# Study Guide: A Nanobody Against a Response Regulator

The target is a response regulator from Alphaproteobacteria; the chain shown may be one domain of it. The binder is a nanobody, a single antibody domain that makes contact mainly through three loops, CDR1 to CDR3.

Target sequence: MLRVICGHVQEDFRVPDDILISVIDDDESLCLAMVGLIRSFGYRASGHGSAEAFLRSGEMARARCIVTDIHMAGLNGLELKQLLDEQECHVPVIMMTARTEEALLMRARESGALCLLQKPFPADALIGWIDKALAT

Starting design: QVQLVESGGGLVQAGGSLRLSCAASGSNLNIFGMGWYRQAPGKQREVVATSLRKSPPDYADSVKGRFTISRDNDKNTVDLQMNNLKPEDTADYYCRAIVFRGPGDVETYWGQGTQVTVSS

Residues are numbered sequentially along each chain as shown. All structures and outcomes here are computed, not measured, and real binding may differ.

The site on the target combines helix residues (E52, L55, R56, M60, E79, Q82, L83, E86, Q87, R107) with loop residues (G58, G74, L75). It offers greasy patches, acids at E52, E79 and E86, and bases at R56 and R107.

In the starting model, the binder's F32 (CDR1) packs on the target's Q82, L83 and E86. From CDR2, L52 packs on E79 and Q82, R53 and K54 meet E86, and D58 pairs with R107. From CDR3, R96 reaches E79 and G74, I98 and F100 cover L75, L83 and Q87, and V106, E107 and T108 meet E52, L55 and R56.

Each variant is compared with the best design so far.

## 1. F32Y/L52K

**Problem.** Is complex formation with the target favoured or disfavoured by F32Y in CDR1 together with L52K in CDR2?

**Solution.** Disfavoured, by prediction, so the starting design remains the best. Y32 keeps its packing on the target's L83 and E86 and gains a hydrogen bond to E86, but loses Q82. L52 packed on E79 and Q82, whereas K52 only grazes Q82. A likely reason is that charged lysine poorly replaces greasy leucine, though the two changes are not separated.

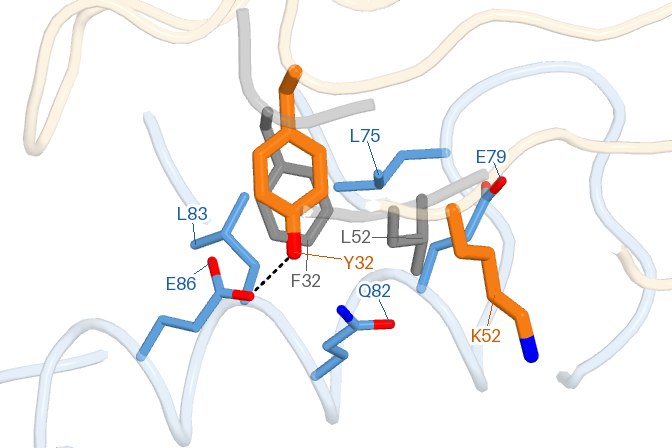
Close-up of F32Y/L52K with the target's L75, E79, Q82, L83 and E86; old side chains are gray, new ones orange and target residues blue. In every panel, a dashed line is a polar contact in that particular model; the text follows the consensus of the predictions, so the two can differ.

## 2. L52Q/G104D

**Problem.** How do L52Q in CDR2 and G104D in CDR3 change affinity for the target?

**Solution.** They probably leave it unchanged, and the starting design is kept. Q52 touches E79 and Q82 only lightly, and D104 makes as little of R56 as G104 did. Nearby, the binder's V106 and E107 lose their bonds to R56, and T108 loses its bond to E52. In return, I98 packs on E79 and P103 on L55. These gains may offset the losses.

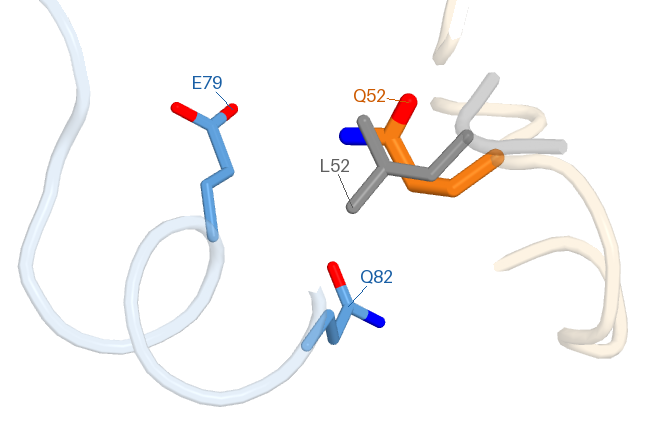
Close-up of L52Q with the target's E79 and Q82.

## 3. L52F/R53H

**Problem.** If you have time, could you check whether L52F/R53H, two neighbouring changes in CDR2, gives the target a stronger partner than the best design so far?

**Solution.** No, a much weaker one is predicted, and the starting design stands. Before the changes, L52 packs on E79 and Q82, while R53 packs on E86 and forms a salt bridge with it. Afterwards the model settles on no reliable placement, so new contacts cannot be read. Histidine carries positive charge less dependably than arginine, which may weaken the pairing with E86.

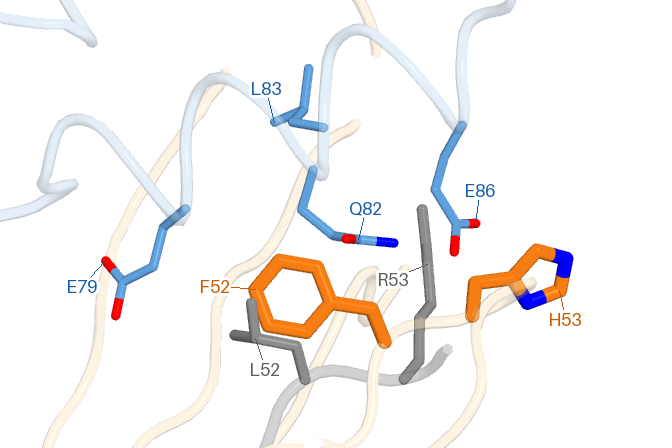
Close-up of L52F/R53H with the target's E79, Q82, L83 and E86.

## 4. K54R/F100R

**Problem.** Please tell me, if you can: with K54R in CDR2 and F100R in CDR3, does the binder become less sticky toward the target?

**Solution.** Yes, far less sticky, according to the model; neither change is carried forward. K54 packed on E86, and F100 on L83 and Q87. The variant's pose is too uncertain to show what replaces them. K54R keeps the positive charge, while F100R puts a charge where an aromatic ring met greasy L83. The second is the likelier culprit, but the pair was not split.

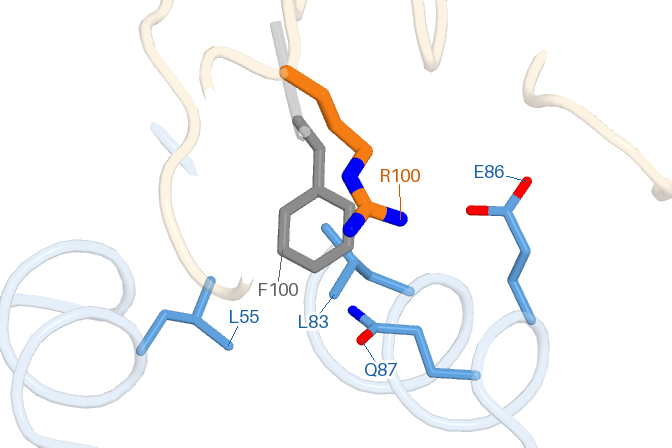
Close-up of F100R with the target's L55, L83, E86 and Q87.

## 5. G104S/T108N

**Problem.** What would you expect if G104S and T108N, both in CDR3, were applied to the binder and then tested against the target?

**Solution.** Expect stronger binding, probably; both changes are carried forward. N108 keeps the hydrogen bond to the target's E52 that T108 made, and also packs on G74. S104 barely meets R56, much like G104. There are losses too: V106 no longer packs on L55 or bonds to R56, and E107 drops its salt bridge with R56. Polar asparagine may suit the spot beside E52, but the contacts do not fully explain the gain.

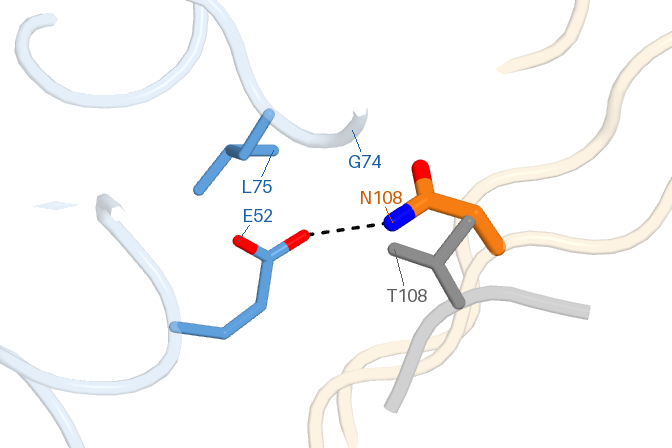
Close-up of T108N with the target's E52, G74 and L75.

## 6. D58S/N108K

**Problem.** Is complex formation favoured or disfavoured by D58S in CDR2 together with N108K in CDR3?

**Solution.** Strongly disfavoured, by prediction, so the design with S104 and N108 is retained. D58 had packed on the target's R107 and paired with its charge; N108 had bonded to E52 and packed on G74. No dependable pose emerges for the variant. Serine has no charge to offer R107, a plausible cause, though the share owed to N108K is unknown.

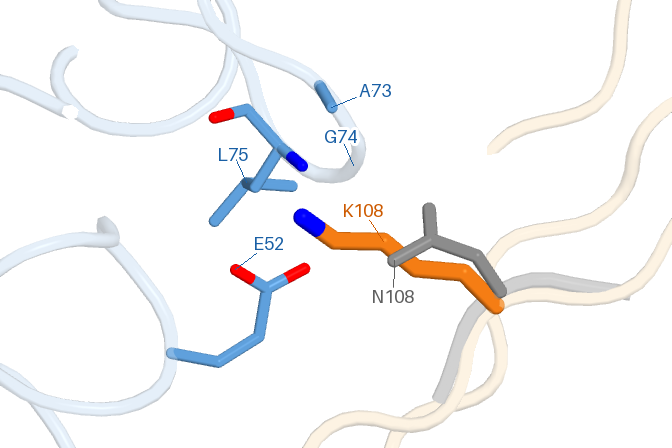
Close-up of N108K, the variant laid onto the earlier design's pose, with the target's E52, A73, G74 and L75.

## 7. Y59F/I98L

**Problem.** How do Y59F in CDR2 and I98L in CDR3 change affinity for the target?

**Solution.** They probably lower it sharply, and the previous best is kept. Position 59 has no steady target contact before or after. I98 packed on L75 and E79; L98 keeps only L75. Elsewhere, F100 loses Q87 and V106 loses E52, while S104 gains a backbone-to-backbone hydrogen bond with R56. Leucine is as greasy as isoleucine but differently shaped, so fit may matter; even so, these modest shifts do not account for so large a drop.

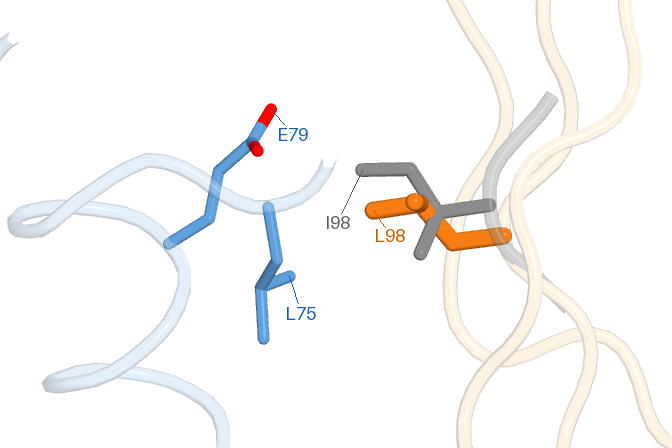
Close-up of I98L with the target's L75 and E79.

## 8. L52V/N108V

**Problem.** Could you check, time permitting, whether L52V in CDR2 with N108V in CDR3 gives the target a stronger partner than the best design so far?

**Solution.** No, a weaker one is predicted, and both changes are dropped. V52 still packs on E79 and Q82, as L52 did. V108 packs on E52 and G74, but the hydrogen bond to E52 is gone. F100 also loses Q87, while V106 gains L55 and W110 gains A73. The likely cost is valine's nonpolar side chain, which cannot replace asparagine's bond to E52.

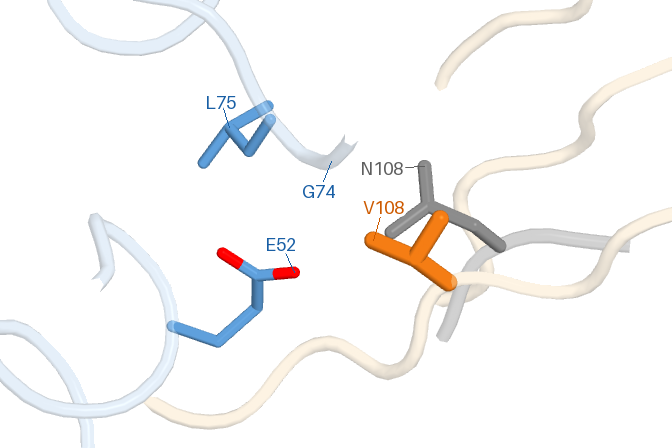
Close-up of N108V with the target's E52, G74 and L75.

## 9. Y59W/R96G

**Problem.** With Y59W in CDR2 and R96G in CDR3, does the binder become less sticky toward the target?

**Solution.** Yes, much less sticky, the model suggests, so the best design does not change. Y59 had no steady contact to lose. R96 had two: its side chain bonded to the backbone of the target's G74 and formed a salt bridge with E79. The variant's placement is unreliable, but glycine has no side chain to make either link, which probably contributes.

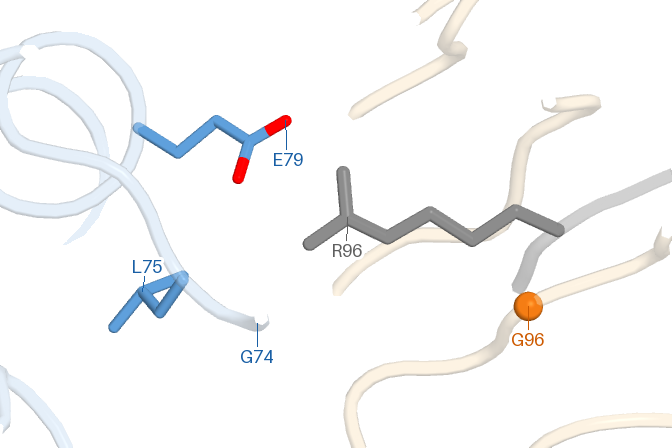
Close-up of R96G with the target's G74, L75 and E79.

## 10. K54G/S104N

**Problem.** What would you expect if K54G in CDR2 and S104N in CDR3 were applied to the binder and then tested?

**Solution.** Expect stronger binding, probably; both changes join the best design. K54 packed on E86, whereas G54 makes a backbone hydrogen bond to Q82. N104 forms a backbone-to-backbone hydrogen bond with R56, which S104 barely touched. R53 swaps its salt bridge with E86 for a backbone hydrogen bond to Q82, S55 trades its bond to Q82 for packing, and V106 loses E52. D105 now pairs with R56, and these opposite charges may help.

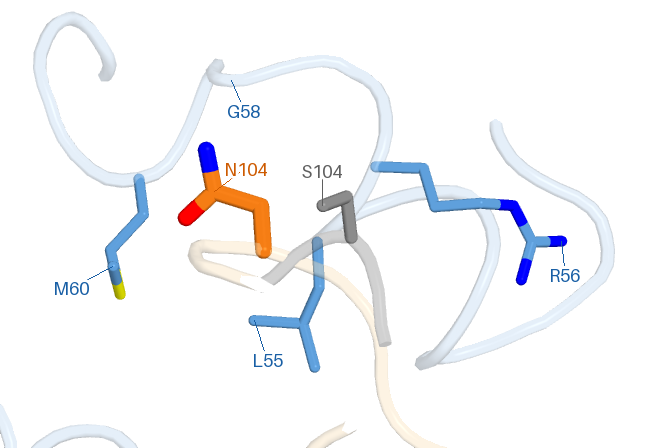
Close-up of S104N with the target's L55, R56, G58 and M60.

## 11. L52K/S55T

**Problem.** Is complex formation favoured or disfavoured by L52K/S55T, both in CDR2?

**Solution.** Strongly disfavoured, by prediction, and neither change is kept. L52 packed on the target's E79 and Q82, and S55 on Q82. The model offers no trustworthy arrangement for K52 and T55. As in the first variant, lysine's charge probably suits this packing spot poorly; the effect of the slightly larger threonine cannot be isolated.

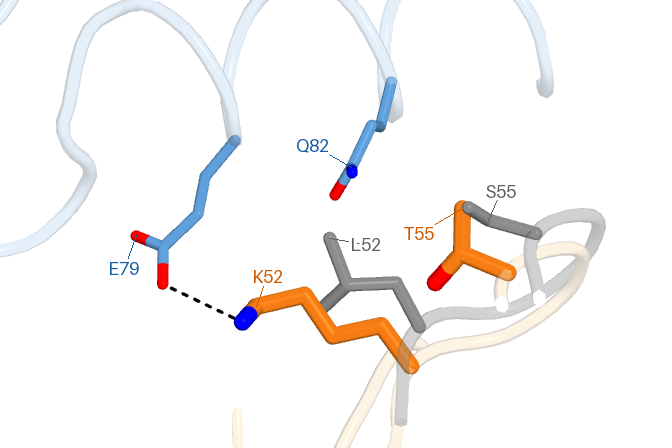
Close-up of L52K/S55T with the target's E79 and Q82.

## 12. F32Y/N104T

**Problem.** How do F32Y in CDR1 and N104T in CDR3 change affinity for the target?

**Solution.** They probably lower it by a wide margin, leaving the best design as it was. F32 packed on Q82, L83 and E86, and N104 held R56 backbone to backbone. Neither contact can be traced in the variant, whose pose is unclear. Tyrosine's added polar group may suit this packing spot less well, but the blame cannot be divided between the two changes.

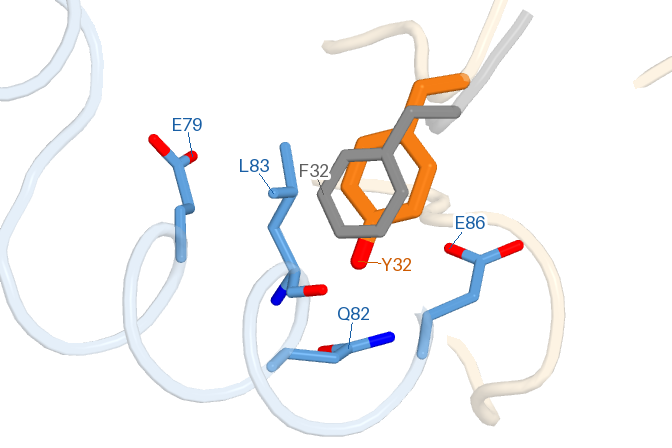
Close-up of F32Y with the target's E79, Q82, L83 and E86.

## 13. R53Y/G54R

**Problem.** Does R53Y/G54R, a neighbouring pair in CDR2, give the target a stronger partner than the best design so far?

**Solution.** No, a far weaker one is predicted, so R53 and G54 stay. Both had made backbone hydrogen bonds to Q82, and both bonds disappear. Y53 still packs on E86, R54 now packs there too, and S55 gains a hydrogen bond to Q82. Tyrosine also lacks the positive charge arginine places near E86, a possible factor, though the contacts only partly explain so large a loss.

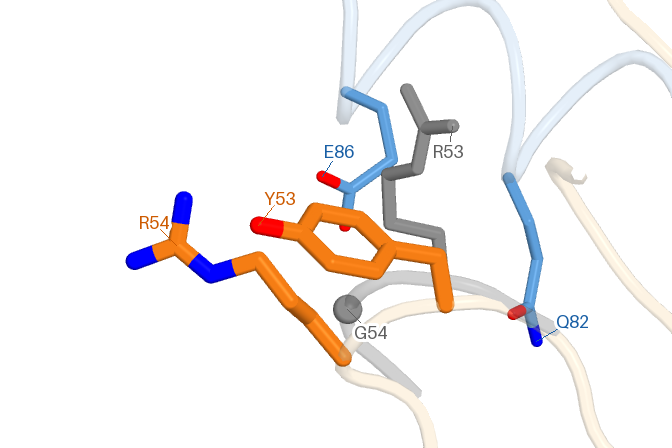
Close-up of R53Y/G54R with the target's Q82 and E86.

## 14. R53G/F100V

**Problem.** With R53G in CDR2 and F100V in CDR3, does the binder become less sticky toward the target?

**Solution.** Yes, far less sticky, by prediction, and the best design is unchanged. R53 had bonded to Q82 through its backbone and packed on E86; G53 only brushes E86. F100 had packed on L83, but V100 has no steady contact. S55 also stops packing on Q82. Both replacements are smaller, so lost side-chain coverage is the probable reason.

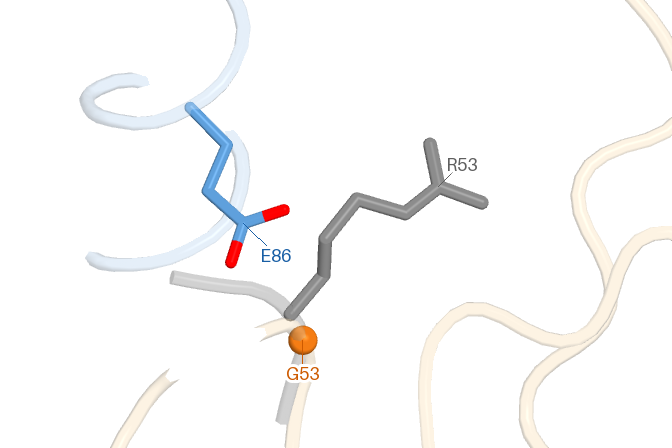
Close-up of R53G with the target's E86.

## 15. F32L/G54H

**Problem.** What would you expect if F32L in CDR1 and G54H in CDR2 were applied and then tested against the target?

**Solution.** Expect much weaker binding, likely; neither change is carried forward. F32 packed on Q82, L83 and E86, and G54 made its backbone hydrogen bond to Q82. The modelled pose is too unsure to say what follows. Leucine is greasy but lacks phenylalanine's aromatic ring, which may matter here, though G54H could be equally responsible.

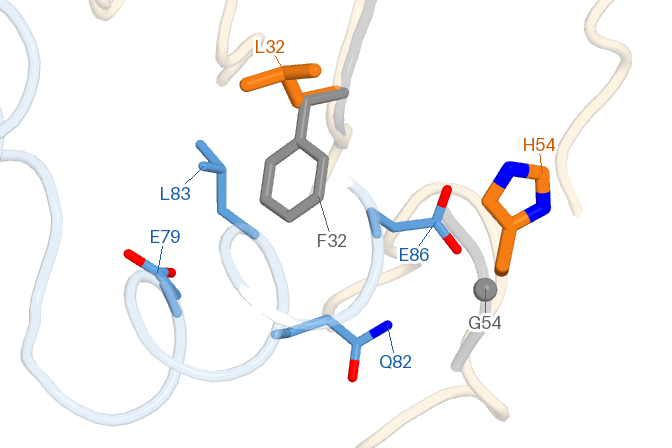
Close-up of G54H/F32L, the variant laid onto the earlier design's pose, with the target's E79, Q82, L83 and E86.

## 16. S55A/R101L

**Problem.** Is complex formation favoured or disfavoured by S55A in CDR2 together with R101L in CDR3?

**Solution.** Favoured, by prediction, and both changes are adopted. A55 packs on the target's Q82 just as S55 did, and position 101 has no steady target contact either way. The only recorded gain is that D105 now packs on R56 as well as pairing with it. Alanine's small, nonpolar side chain may suit packing at 55, but the contacts leave most of the improvement unexplained.

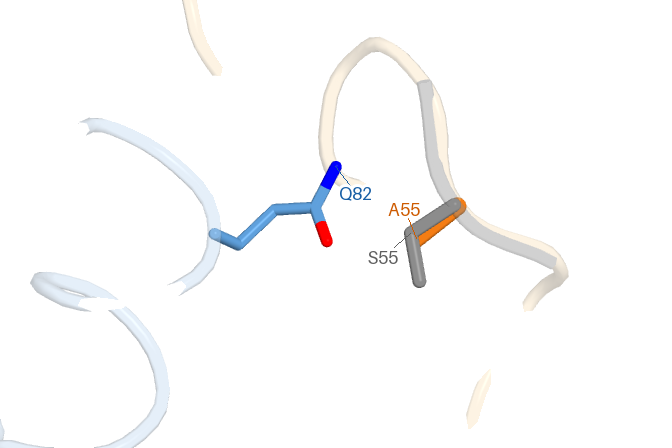
Close-up of S55A with the target's Q82.

## The final design

This last variant is the overall best, predicted to bind far better than the starting design. It carries K54G, S55A, R101L, G104N and T108N.

Final design: QVQLVESGGGLVQAGGSLRLSCAASGSNLNIFGMGWYRQAPGKQREVVATSLRGAPPDYADSVKGRFTISRDNDKNTVDLQMNNLKPEDTADYYCRAIVFLGPNDVENYWGQGTQVTVSS

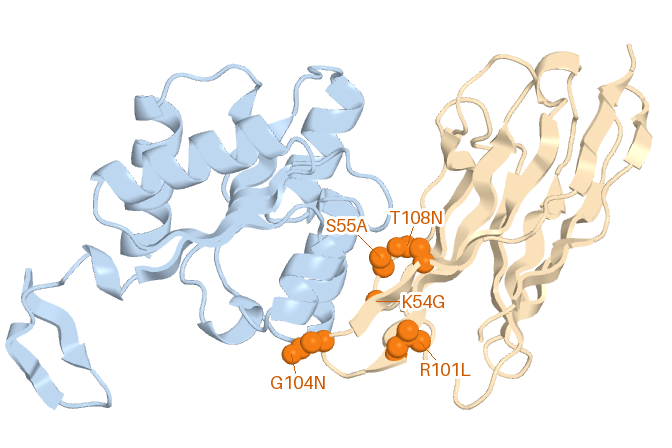
The whole final complex, with the target pale blue, the binder pale orange and the side chains that differ from the start shown as orange spheres.

## What this target wants from a binder

The predictions favor a greasy, aromatic core: phenylalanine at binder positions 32 and 100, around the target's L83. Every replacement tried there came in a losing pair. Leucine at 52 and isoleucine at 98 suit the packing on E79, Q82 and L75. At 52, lysine appeared only in losing pairs, while glutamine came in a pair that broke even.

Charges should be matched. Arginine at 96 faces E79, arginine at 53 lies near E86, and aspartate at 58 pairs with R107; variants lacking any of these did much worse, always alongside a second change. D105 and E107 answer R56.

Small residues look best at 54 and 55, where glycine and alanine sit against Q82; arginine or histidine at 54 is best avoided. Asparagine suits 104 and 108, the latter beside E52, where valine loses the hydrogen bond and lysine came in a badly losing pair.

Because changes were always made in pairs, each of these lessons is a lead to test singly, not a settled rule.